# Side-chain preferences of a minibinder against a DUF4292 domain

A phenylalanine set in a loop between two cysteines is the most distinctive residue of the site considered here. The target is a DUF4292 domain-containing protein from a Gemmatimonadota bacterium, possibly a single domain of it, and the binder is a two-helix design of 63 residues. All structures are predicted, and every outcome is computed from their interfaces rather than measured.

Target sequence: MVMIRHWSRRTGVAALAFGMLLGVAGCGEFGVETERLRDIERNRELWERQGMESYRYAVERLCFCGLAGPVRVTVVDGAVTERIFVQSGDPVPAEQADWYPTVEGLFSILFDAAQRNAHDIEVTYDPDTGVPLDIFIDYEQNVADEELGFQVTEVPGPVT

Starting binder: SEEEKMKKINQILDSMEATALNTKRTLRNLEKDGDEEGIEETKEMAAATMKTQLEMIKDILNQ

Co-folded model of the target and the binder:
Amino acid sequence: MVMIRHWSRRTGVAALAFGMLLGVAGCGEFGVETERLRDIERNRELWERQGMESYRYAVERLCFCGLAGPVRVTVVDGAVTERIFVQSGDPVPAEQADWYPTVEGLFSILFDAAQRNAHDIEVTYDPDTGVPLDIFIDYEQNVADEELGFQVTEVPGPVT
Amino acid sequence: SEEEKMKKINQILDSMEATALNTKRTLRNLEKDGDEEGIEETKEMAAATMKTQLEMIKDILNQ
């Protein structure tokens, strides 16, 4: 039970060939930035294809600032009509509204971070809808407070 | 109701999980950077956040 032998030796050769092609096309830091932008755009297009001009979803901004957890955002015909704290039911104060973006706003944040060559961008997308489900951005090396996180806690769905 | 309390507690537990993940990734990067002040500040802020989350759970249990 302790010793496991791998029988799939065929994958190693394919992986090397694939890696060489990527290396030629995207060598260096420029290639990494182009791949990030392509990934973001691919998923943004998948989201746009859902055709959801009206939807409700919930997102948590991850910071150590005493915020009250996830916020449910309601979008009607492309405009935000409501942001409420899920845990309390209280409306989000107007001065904090920009802290809790729409799904489109999440993509704008990702594009901005990639275009500014953020030190670290980690994102997981919903493969069916393109929605960024988990985002971690470290904007600058050696600067505390430059981290930004988001988690989608309720995927986009009908307003009612 | 007991179902509503369970839903609220589960939402707070989900937030604590997200806090933990975010803290781990932040500390990983700060350790790579050798930012000792940032590490200590992050530990203190994470502990304070999780303490608040636990107090919220305790309040629900006492309702």

In the starting model, the binder's first helix runs from the target's Q87, past L62, to an acidic patch of strand residues comprising D120, E122, D134 and D138. Its second helix rests against the loop phenylalanine, F64. Each mutant carries replacements in the binder and is compared with the running best, initially the starting design.

## 1. Q11F and A18L

With Q11F and A18L, the predicted association with the target deteriorates. Both lie in the first helix, where Q11 grazes the target's V86 and Q87 and A18 rests against its L62. The mutant has no reliable pose. Added bulk may prevent the helix from seating, although neither replacement can be singled out.

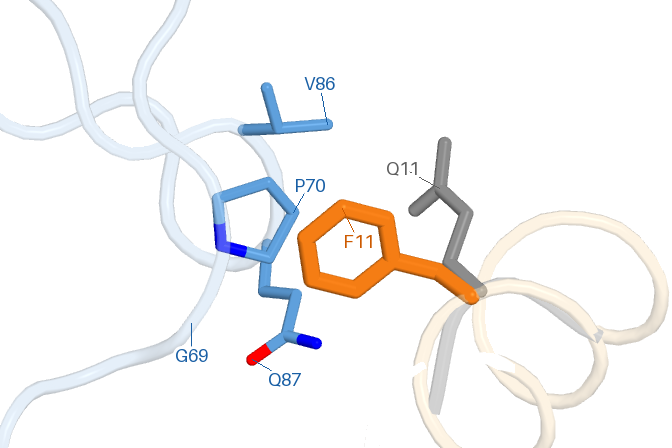
Q11F laid onto the earlier pose near target G69, P70, V86 and Q87, with the old side chain gray, the new one orange and the target's residues blue. Only one of the repeated predictions is pictured each time, with dashes for its possible hydrogen bonds; some don't hold up in repeat predictions, and the text doesn't count them.

## 2. N10L

The N10L mutant is probably indistinguishable from the running best in predicted affinity. Neither asparagine nor leucine at this first-helix position makes lasting contact with the target, so the added hydrophobic surface apparently has no partner. The replacement is not retained.

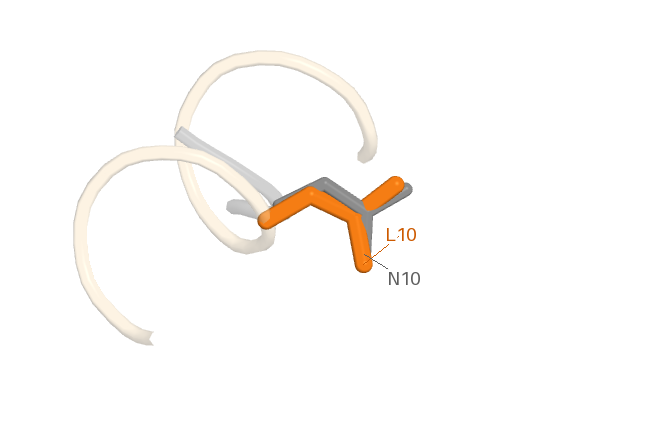
N10L, with no target residue near enough to be drawn.

## 3. I12Y and A46L

Carrying I12Y and A46L, the binder is predicted to bind less readily. I12, in the first helix, lies against the target's Q87, while A46, in the second, only brushes its F64. Both side chains grow, which may crowd the interface or the helix pair, but the model finds no dependable placement to examine.

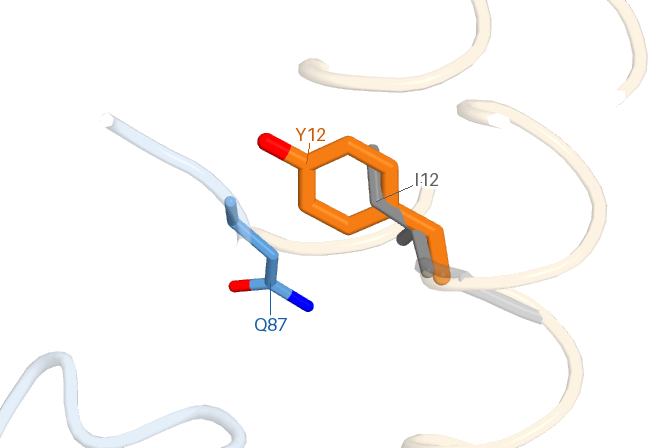
I12Y beside target Q87.

## 4. R28D and D35E

Computationally, the R28D and D35E mutant binds unfavorably compared with the running best. R28, in the first helix, forms salt bridges with the target's D120 and E122, whereas the binder's loop residue D35 has no steady partner. No reliable pose emerges. Repulsion between the new aspartate and the acidic patch is the likelier cause, though it is not tested alone.

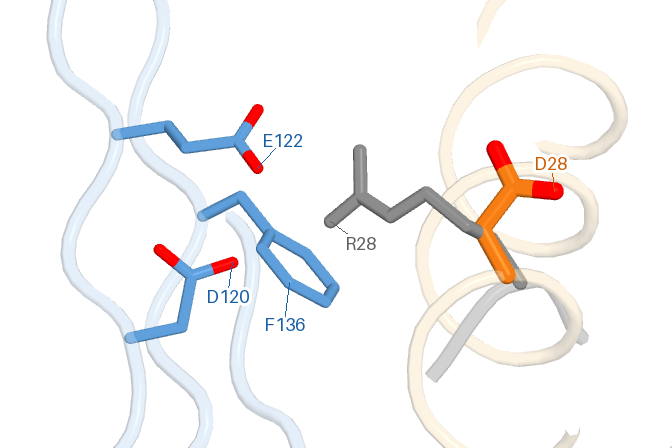
R28D with target D120, E122 and F136.

## 5. R25M and N29E

With R25M and N29E, the modelled association deteriorates sharply. In the first helix, R25 pairs with the target's E122 and D134 and lies against F136, while N29 hydrogen-bonds to D120 and D138. Methionine cannot form those salt bridges, and glutamate brings negative charge to an already acidic surface. Either could explain why the complex no longer takes a clear pose.

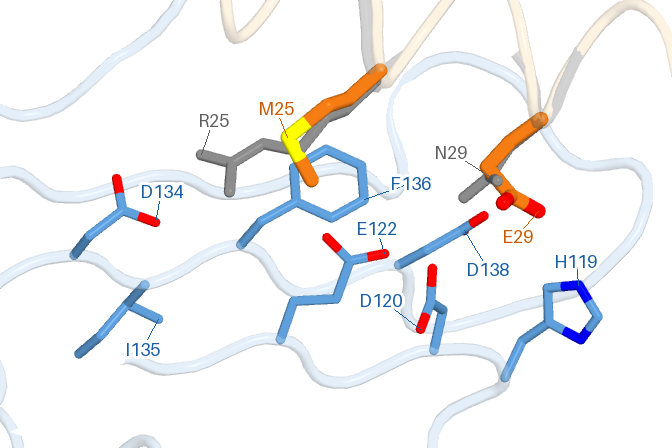
R25M and N29E laid onto the earlier pose, with target H119, D120, E122, D134, I135, F136 and D138.

## 6. R25M and K58Y

The mutant combining R25M and K58Y is predicted to be far looser than the running best. Its placement is again uncertain. K58, in the second helix, has no regular contact with the target, so suspicion falls on the lost arginine. The two R25M mutants together suggest that a greasy side chain is a poor substitute for charge pairing with the target's E122 and D134.

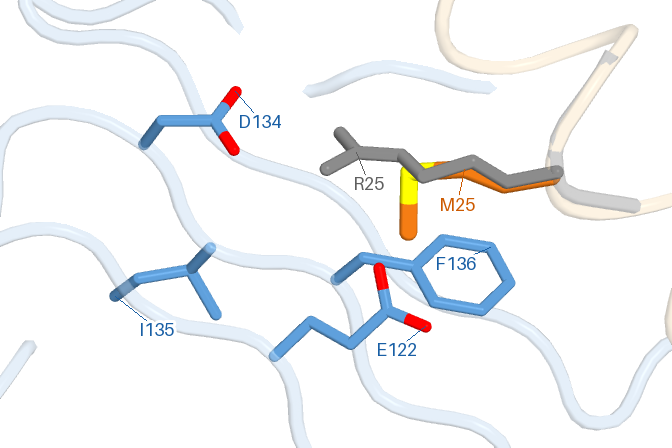
R25M laid onto the earlier pose, with target E122, D134, I135 and F136.

## 7. A18V and M45Q

Given A18V and M45Q, the binder is expected to bind much less readily. A18 in the first helix meets the target's L62, and M45 in the second covers its F64. Branched valine may fit poorly, and polar glutamine is a less natural neighbour for an aromatic ring. With no trustworthy pose, the two effects remain inseparable.

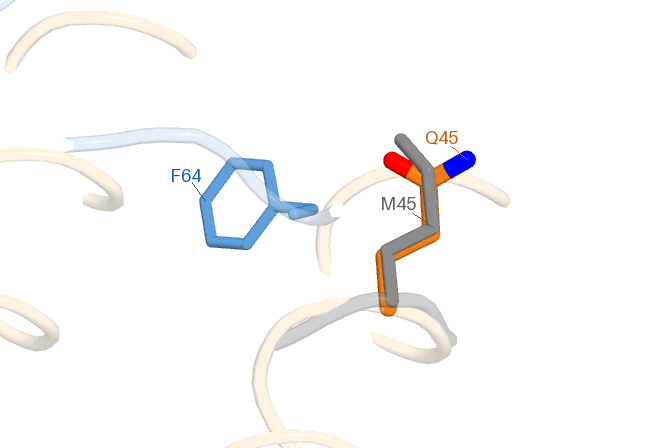
M45Q laid onto the earlier pose beside target F64.

## 8. K8Y and N10L

The binder carrying K8Y and N10L compares favorably with the running best in computed binding. Neither first-helix position previously held a steady contact. Y8 now lies against the target's D90 and hydrogen-bonds to it, while L10 meets Q87. Because N10L alone is neutral, the tyrosine seems necessary for the gain, perhaps in concert with leucine.

The pose also shifts. The binder's Q11 reaches the target's F85 and A68 backbone, while S15 exchanges a hydrogen bond to E60 for packing against L67. Binder A18 leaves target L62, and R25 loses its salt bridge to E122. This mutant becomes the running best.

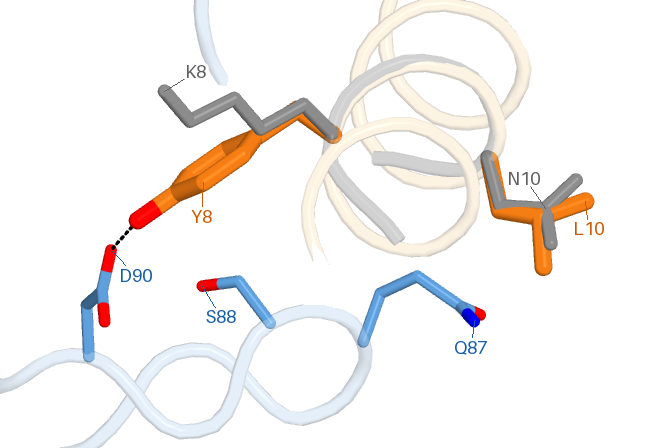
K8Y and N10L with target Q87, S88 and D90, the old binder laid onto the new pose.

## 9. N22L

With N22L, the predicted association improves. Asparagine at this first-helix position sits against the target's L62, C63 and F64, and leucine keeps these neighbours while also reaching F136. A nonpolar side chain plausibly suits this hydrophobic surface better than an amide. Nearby, binder A18 returns to target L62 and D14 gains a hydrogen bond to Q87, although S15 loses some loop packing. N22L is carried forward.

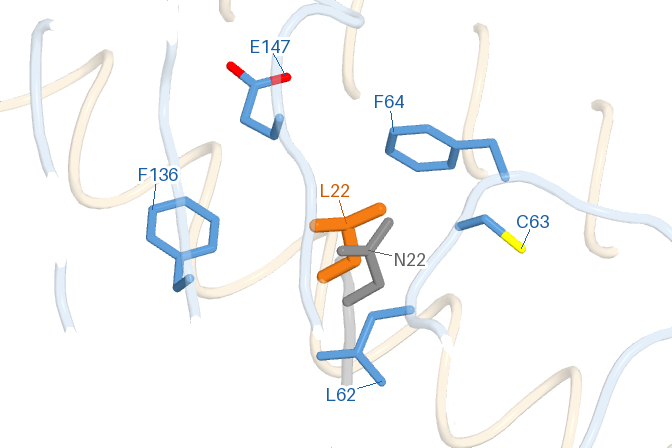
N22L among target L62, C63, F64, F136 and E147.

## 10. D14Y and T49W

The D14Y and T49W mutant is probably no different from the running best in predicted strength. In the first helix, Y14 keeps the aspartate's packing against the target's P70 and Q87 but gives up its hydrogen bond to Q87. In the second, W49 extends the threonine's contact with target F64 and C65 to G66. The replacements may each be neutral or may cancel, and the pair is set aside.

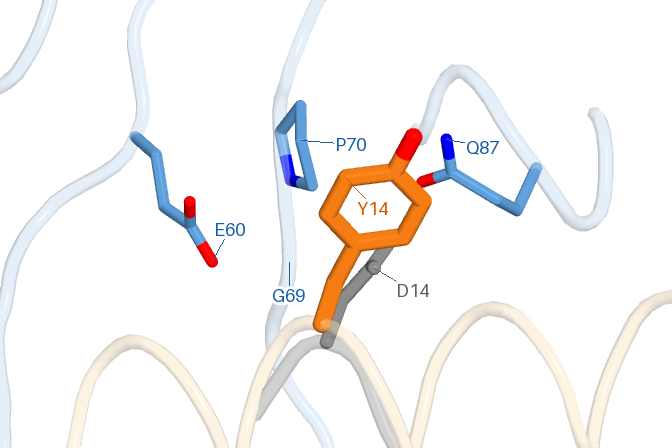
D14Y with target E60, G69, P70 and Q87.

## 11. D14Y and L22V

With D14Y and L22V in place, the binder is predicted to bind more readily. Y14 again lies on the target's P70 and Q87 without the hydrogen bond. The smaller V22 withdraws from target F136 but still meets L62, C63 and F64. Binder Q11 gains hydrogen bonds to the target's G69 backbone and to both backbone and side chain of Q87, while Y8 loses its hold on D90. The gain may reflect this reseating of the first helix, and both replacements enter the running best.

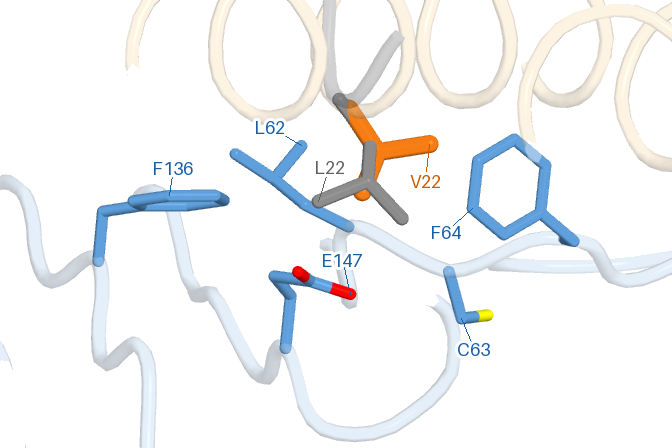
L22V among target L62, C63, F64, F136 and E147.

## 12. Y14D and M50F

Computationally, the Y14D and M50F mutant binds less well than the running best. The restored aspartate recovers its hydrogen bond to the target's Q87, but binder Q11 loses its bonds to G69 and Q87. Position 50, in the second helix, makes no sustained target contact with either side chain. The contacts implicate position 14, although an indirect effect of phenylalanine remains possible.

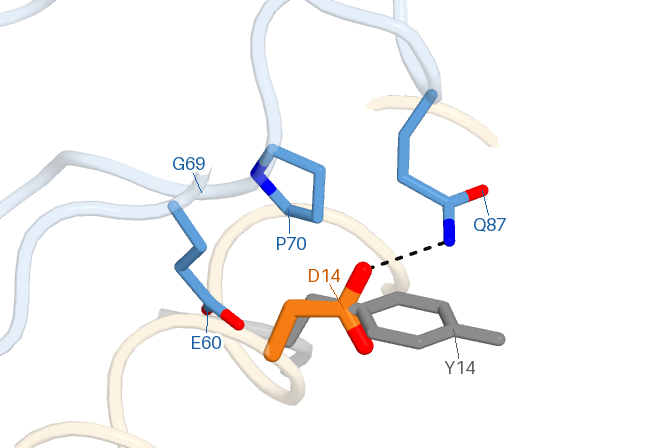
Y14D with target E60, G69, P70 and Q87.

## 13. D33E and Q53L

With D33E and Q53L, the predicted association deteriorates markedly. In the first helix, E33 behaves much like aspartate, bonding to the target's H119, touching Q141 and remaining near the like-charged D138. In the second, L53 still meets target G66 but cannot reproduce the glutamine's hydrogen bonds to the C65 and G66 backbone. Binder Q11 also loses its bonds to G69 and Q87. The missing backbone bonds are a plausible cause, though Q53L is not isolated.

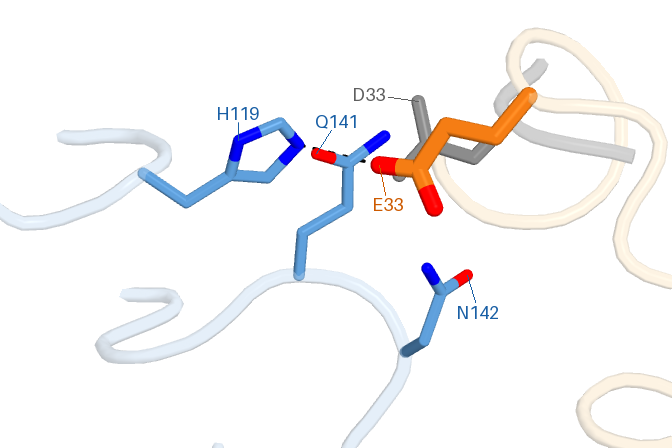
D33E with target H119, Q141 and N142.

## 14. Y14D

Y14D alone is predicted to be looser than the running best. Aspartate touches the target's P70 and hydrogen-bonds to Q87, and binder Y8 regains D90, yet Q11 again loses its bonds to G69 and Q87. This single reversion establishes a computed preference for tyrosine in this background. Its ring probably covers the proline and glutamine better, and may help to position Q11.

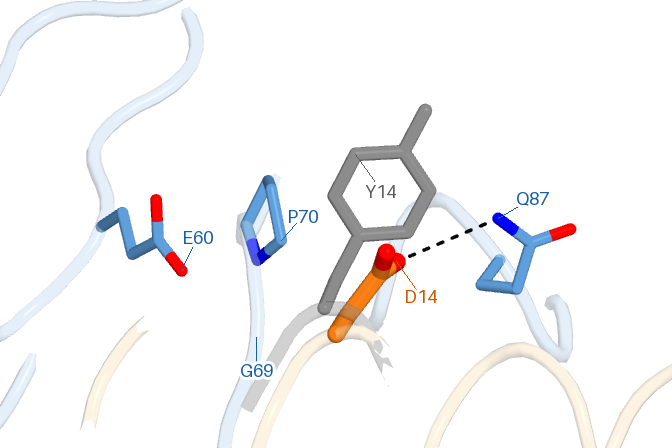
Y14D shown against target E60, G69, P70 and Q87.

## 15. S15L and R28K

Bearing S15L and R28K, the binder is expected to bind far less readily. Both lie in the first helix. S15 nestles against the target's L67 and A68 and hydrogen-bonds to the A68 and G69 backbone, while R28 pairs with E122. No reliable pose results. Lysine preserves the charge, whereas leucine adds bulk and removes a hydroxyl, making S15L the more likely cause.

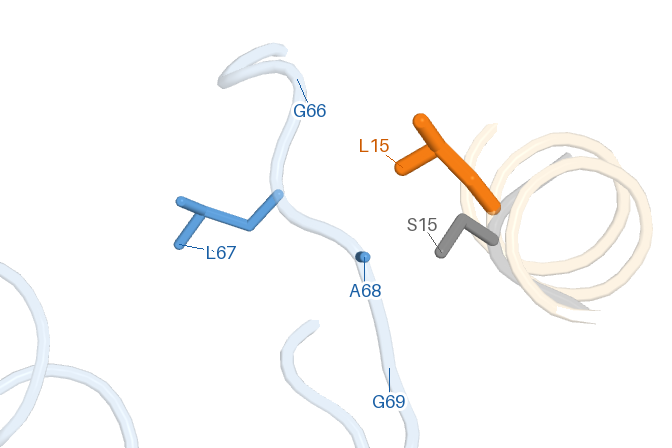
S15L with target G66, L67, A68 and G69.

## 16. S15V and A46L

The computed binding of the S15V and A46L mutant is much poorer than that of the running best. The model again fails to settle on a placement. Valine, although smaller than leucine, also lacks serine's hydroxyl for bonding to the target's loop backbone. However, A46L, at the margin of target F64, also appears in an earlier unfavorable mutant and may contribute.

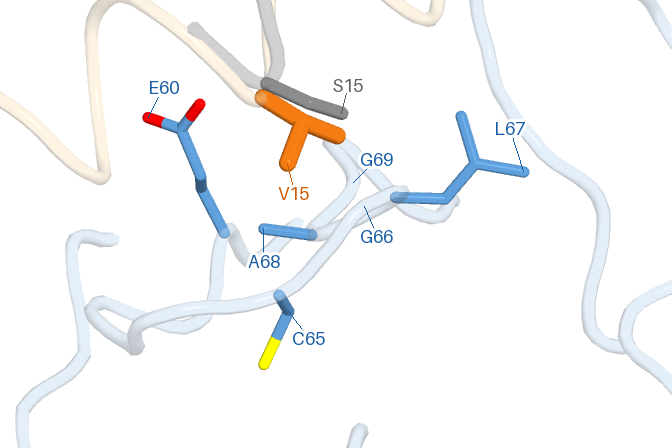
S15V laid onto the earlier pose, with target E60, C65, G66, L67, A68 and G69.

## 17. Y14N and N29E

With Y14N and N29E, the modelled association weakens. N14 only skims the target's P70, Q87 and their neighbours, and binder Q11 once more loses its bonds to G69 and Q87. Further along the first helix, E29 forfeits the asparagine's hydrogen bond to target D120 and sits near the like charges of D120, E122 and D138. Both lost packing and repulsion could contribute.

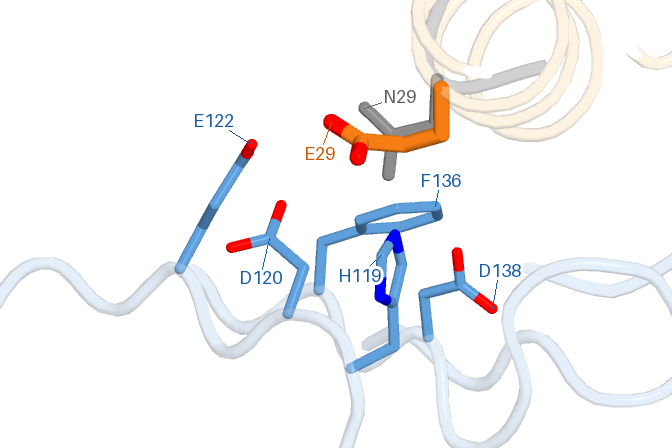
N29E with target H119, D120, E122, F136 and D138.

## 18. Y8W

The Y8W mutant is probably indistinguishable from the running best in computed affinity. Y8, early in the first helix, by now only grazes the target's L67, S88 and D90. Tryptophan packs against these and F85, and hydrogen-bonds to D90. Binder E17 also approaches the like-charged target E60, but the contacts do not clearly explain the lack of gain. Tyrosine is retained.

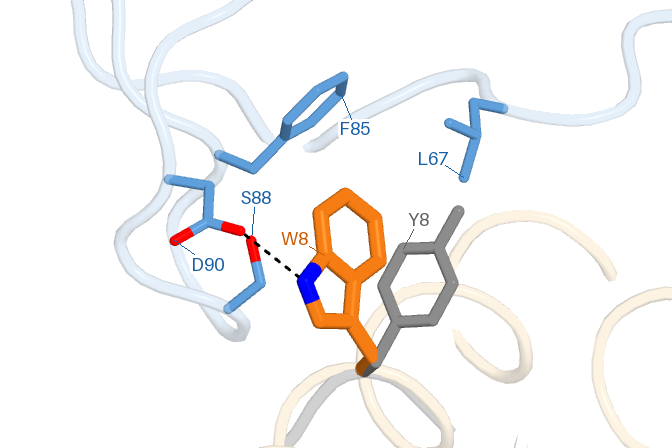
Y8W with target L67, F85, S88 and D90.

## 19. T19K and M56N

Carrying T19K and M56N, the binder is predicted to bind much less readily. T19, in the first helix, lightly touches the target's C63, F64 and C65, while M56, in the second, lies against G66 and L67. Lysine may crowd a long, charged side chain against this loop, and asparagine removes nonpolar cover. The uncertain pose leaves their contributions unresolved.

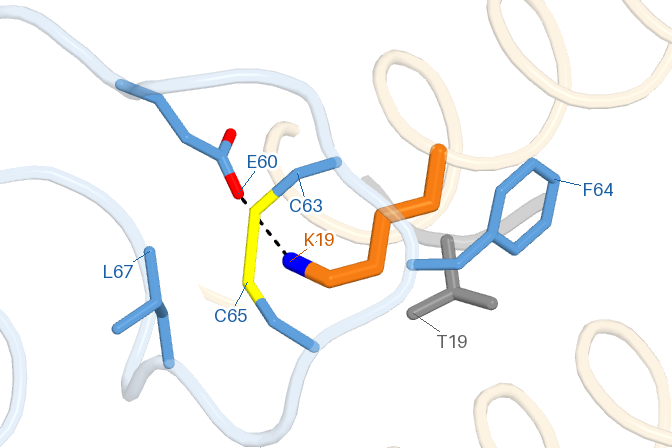
T19K with target E60, C63, F64, C65 and L67.

## The resulting design

The best design overall is mutant 11, which differs from the start by K8Y, N10L, D14Y and N22V. Its predicted binding is far better than that of the starting design, and its interface is modelled with confidence.

Final binder: SEEEKMKYILQILYSMEATALVTKRTLRNLEKDGDEEGIEETKEMAAATMKTQLEMIKDILNQ

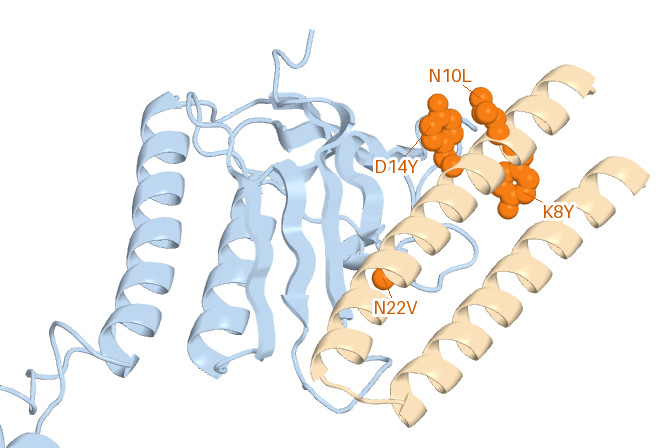
The final complex, with the target pale blue, the binder pale orange and the side chains that differ from the start as orange spheres.

## What the predictions favor

The predictions favor a first helix that matches each region of the target in turn. Near the target's P70 and Q87, they favor tyrosine at binder position 14 and leucine at 10, with either tyrosine or tryptophan at 8. Glutamine at 11 and a small serine at 15 supply hydrogen bonds to the loop backbone. Against the target's L62, C63 and F64, position 22 suits an aliphatic side chain, valine in the final design. At the acidic patch, the binder's R25 and R28 provide salt bridges and N29 a neutral hydrogen-bond donor. On the second helix, M45 and M56 cover the target's F64 and L67, and Q53 bonds to the backbone between them.

The models argue against acidic residues at binder positions 28 and 29, loss of the arginine at 25, and aspartate at 14. They also discourage added bulk at 15, 18, 19 and 46, nonpolar replacements for Q11 and Q53, and polar replacements for M45 and M56. Apart from position 14, these cautions rest on paired replacements and remain inferences. Extra contacts alone, as Y8W shows, need not improve predicted binding.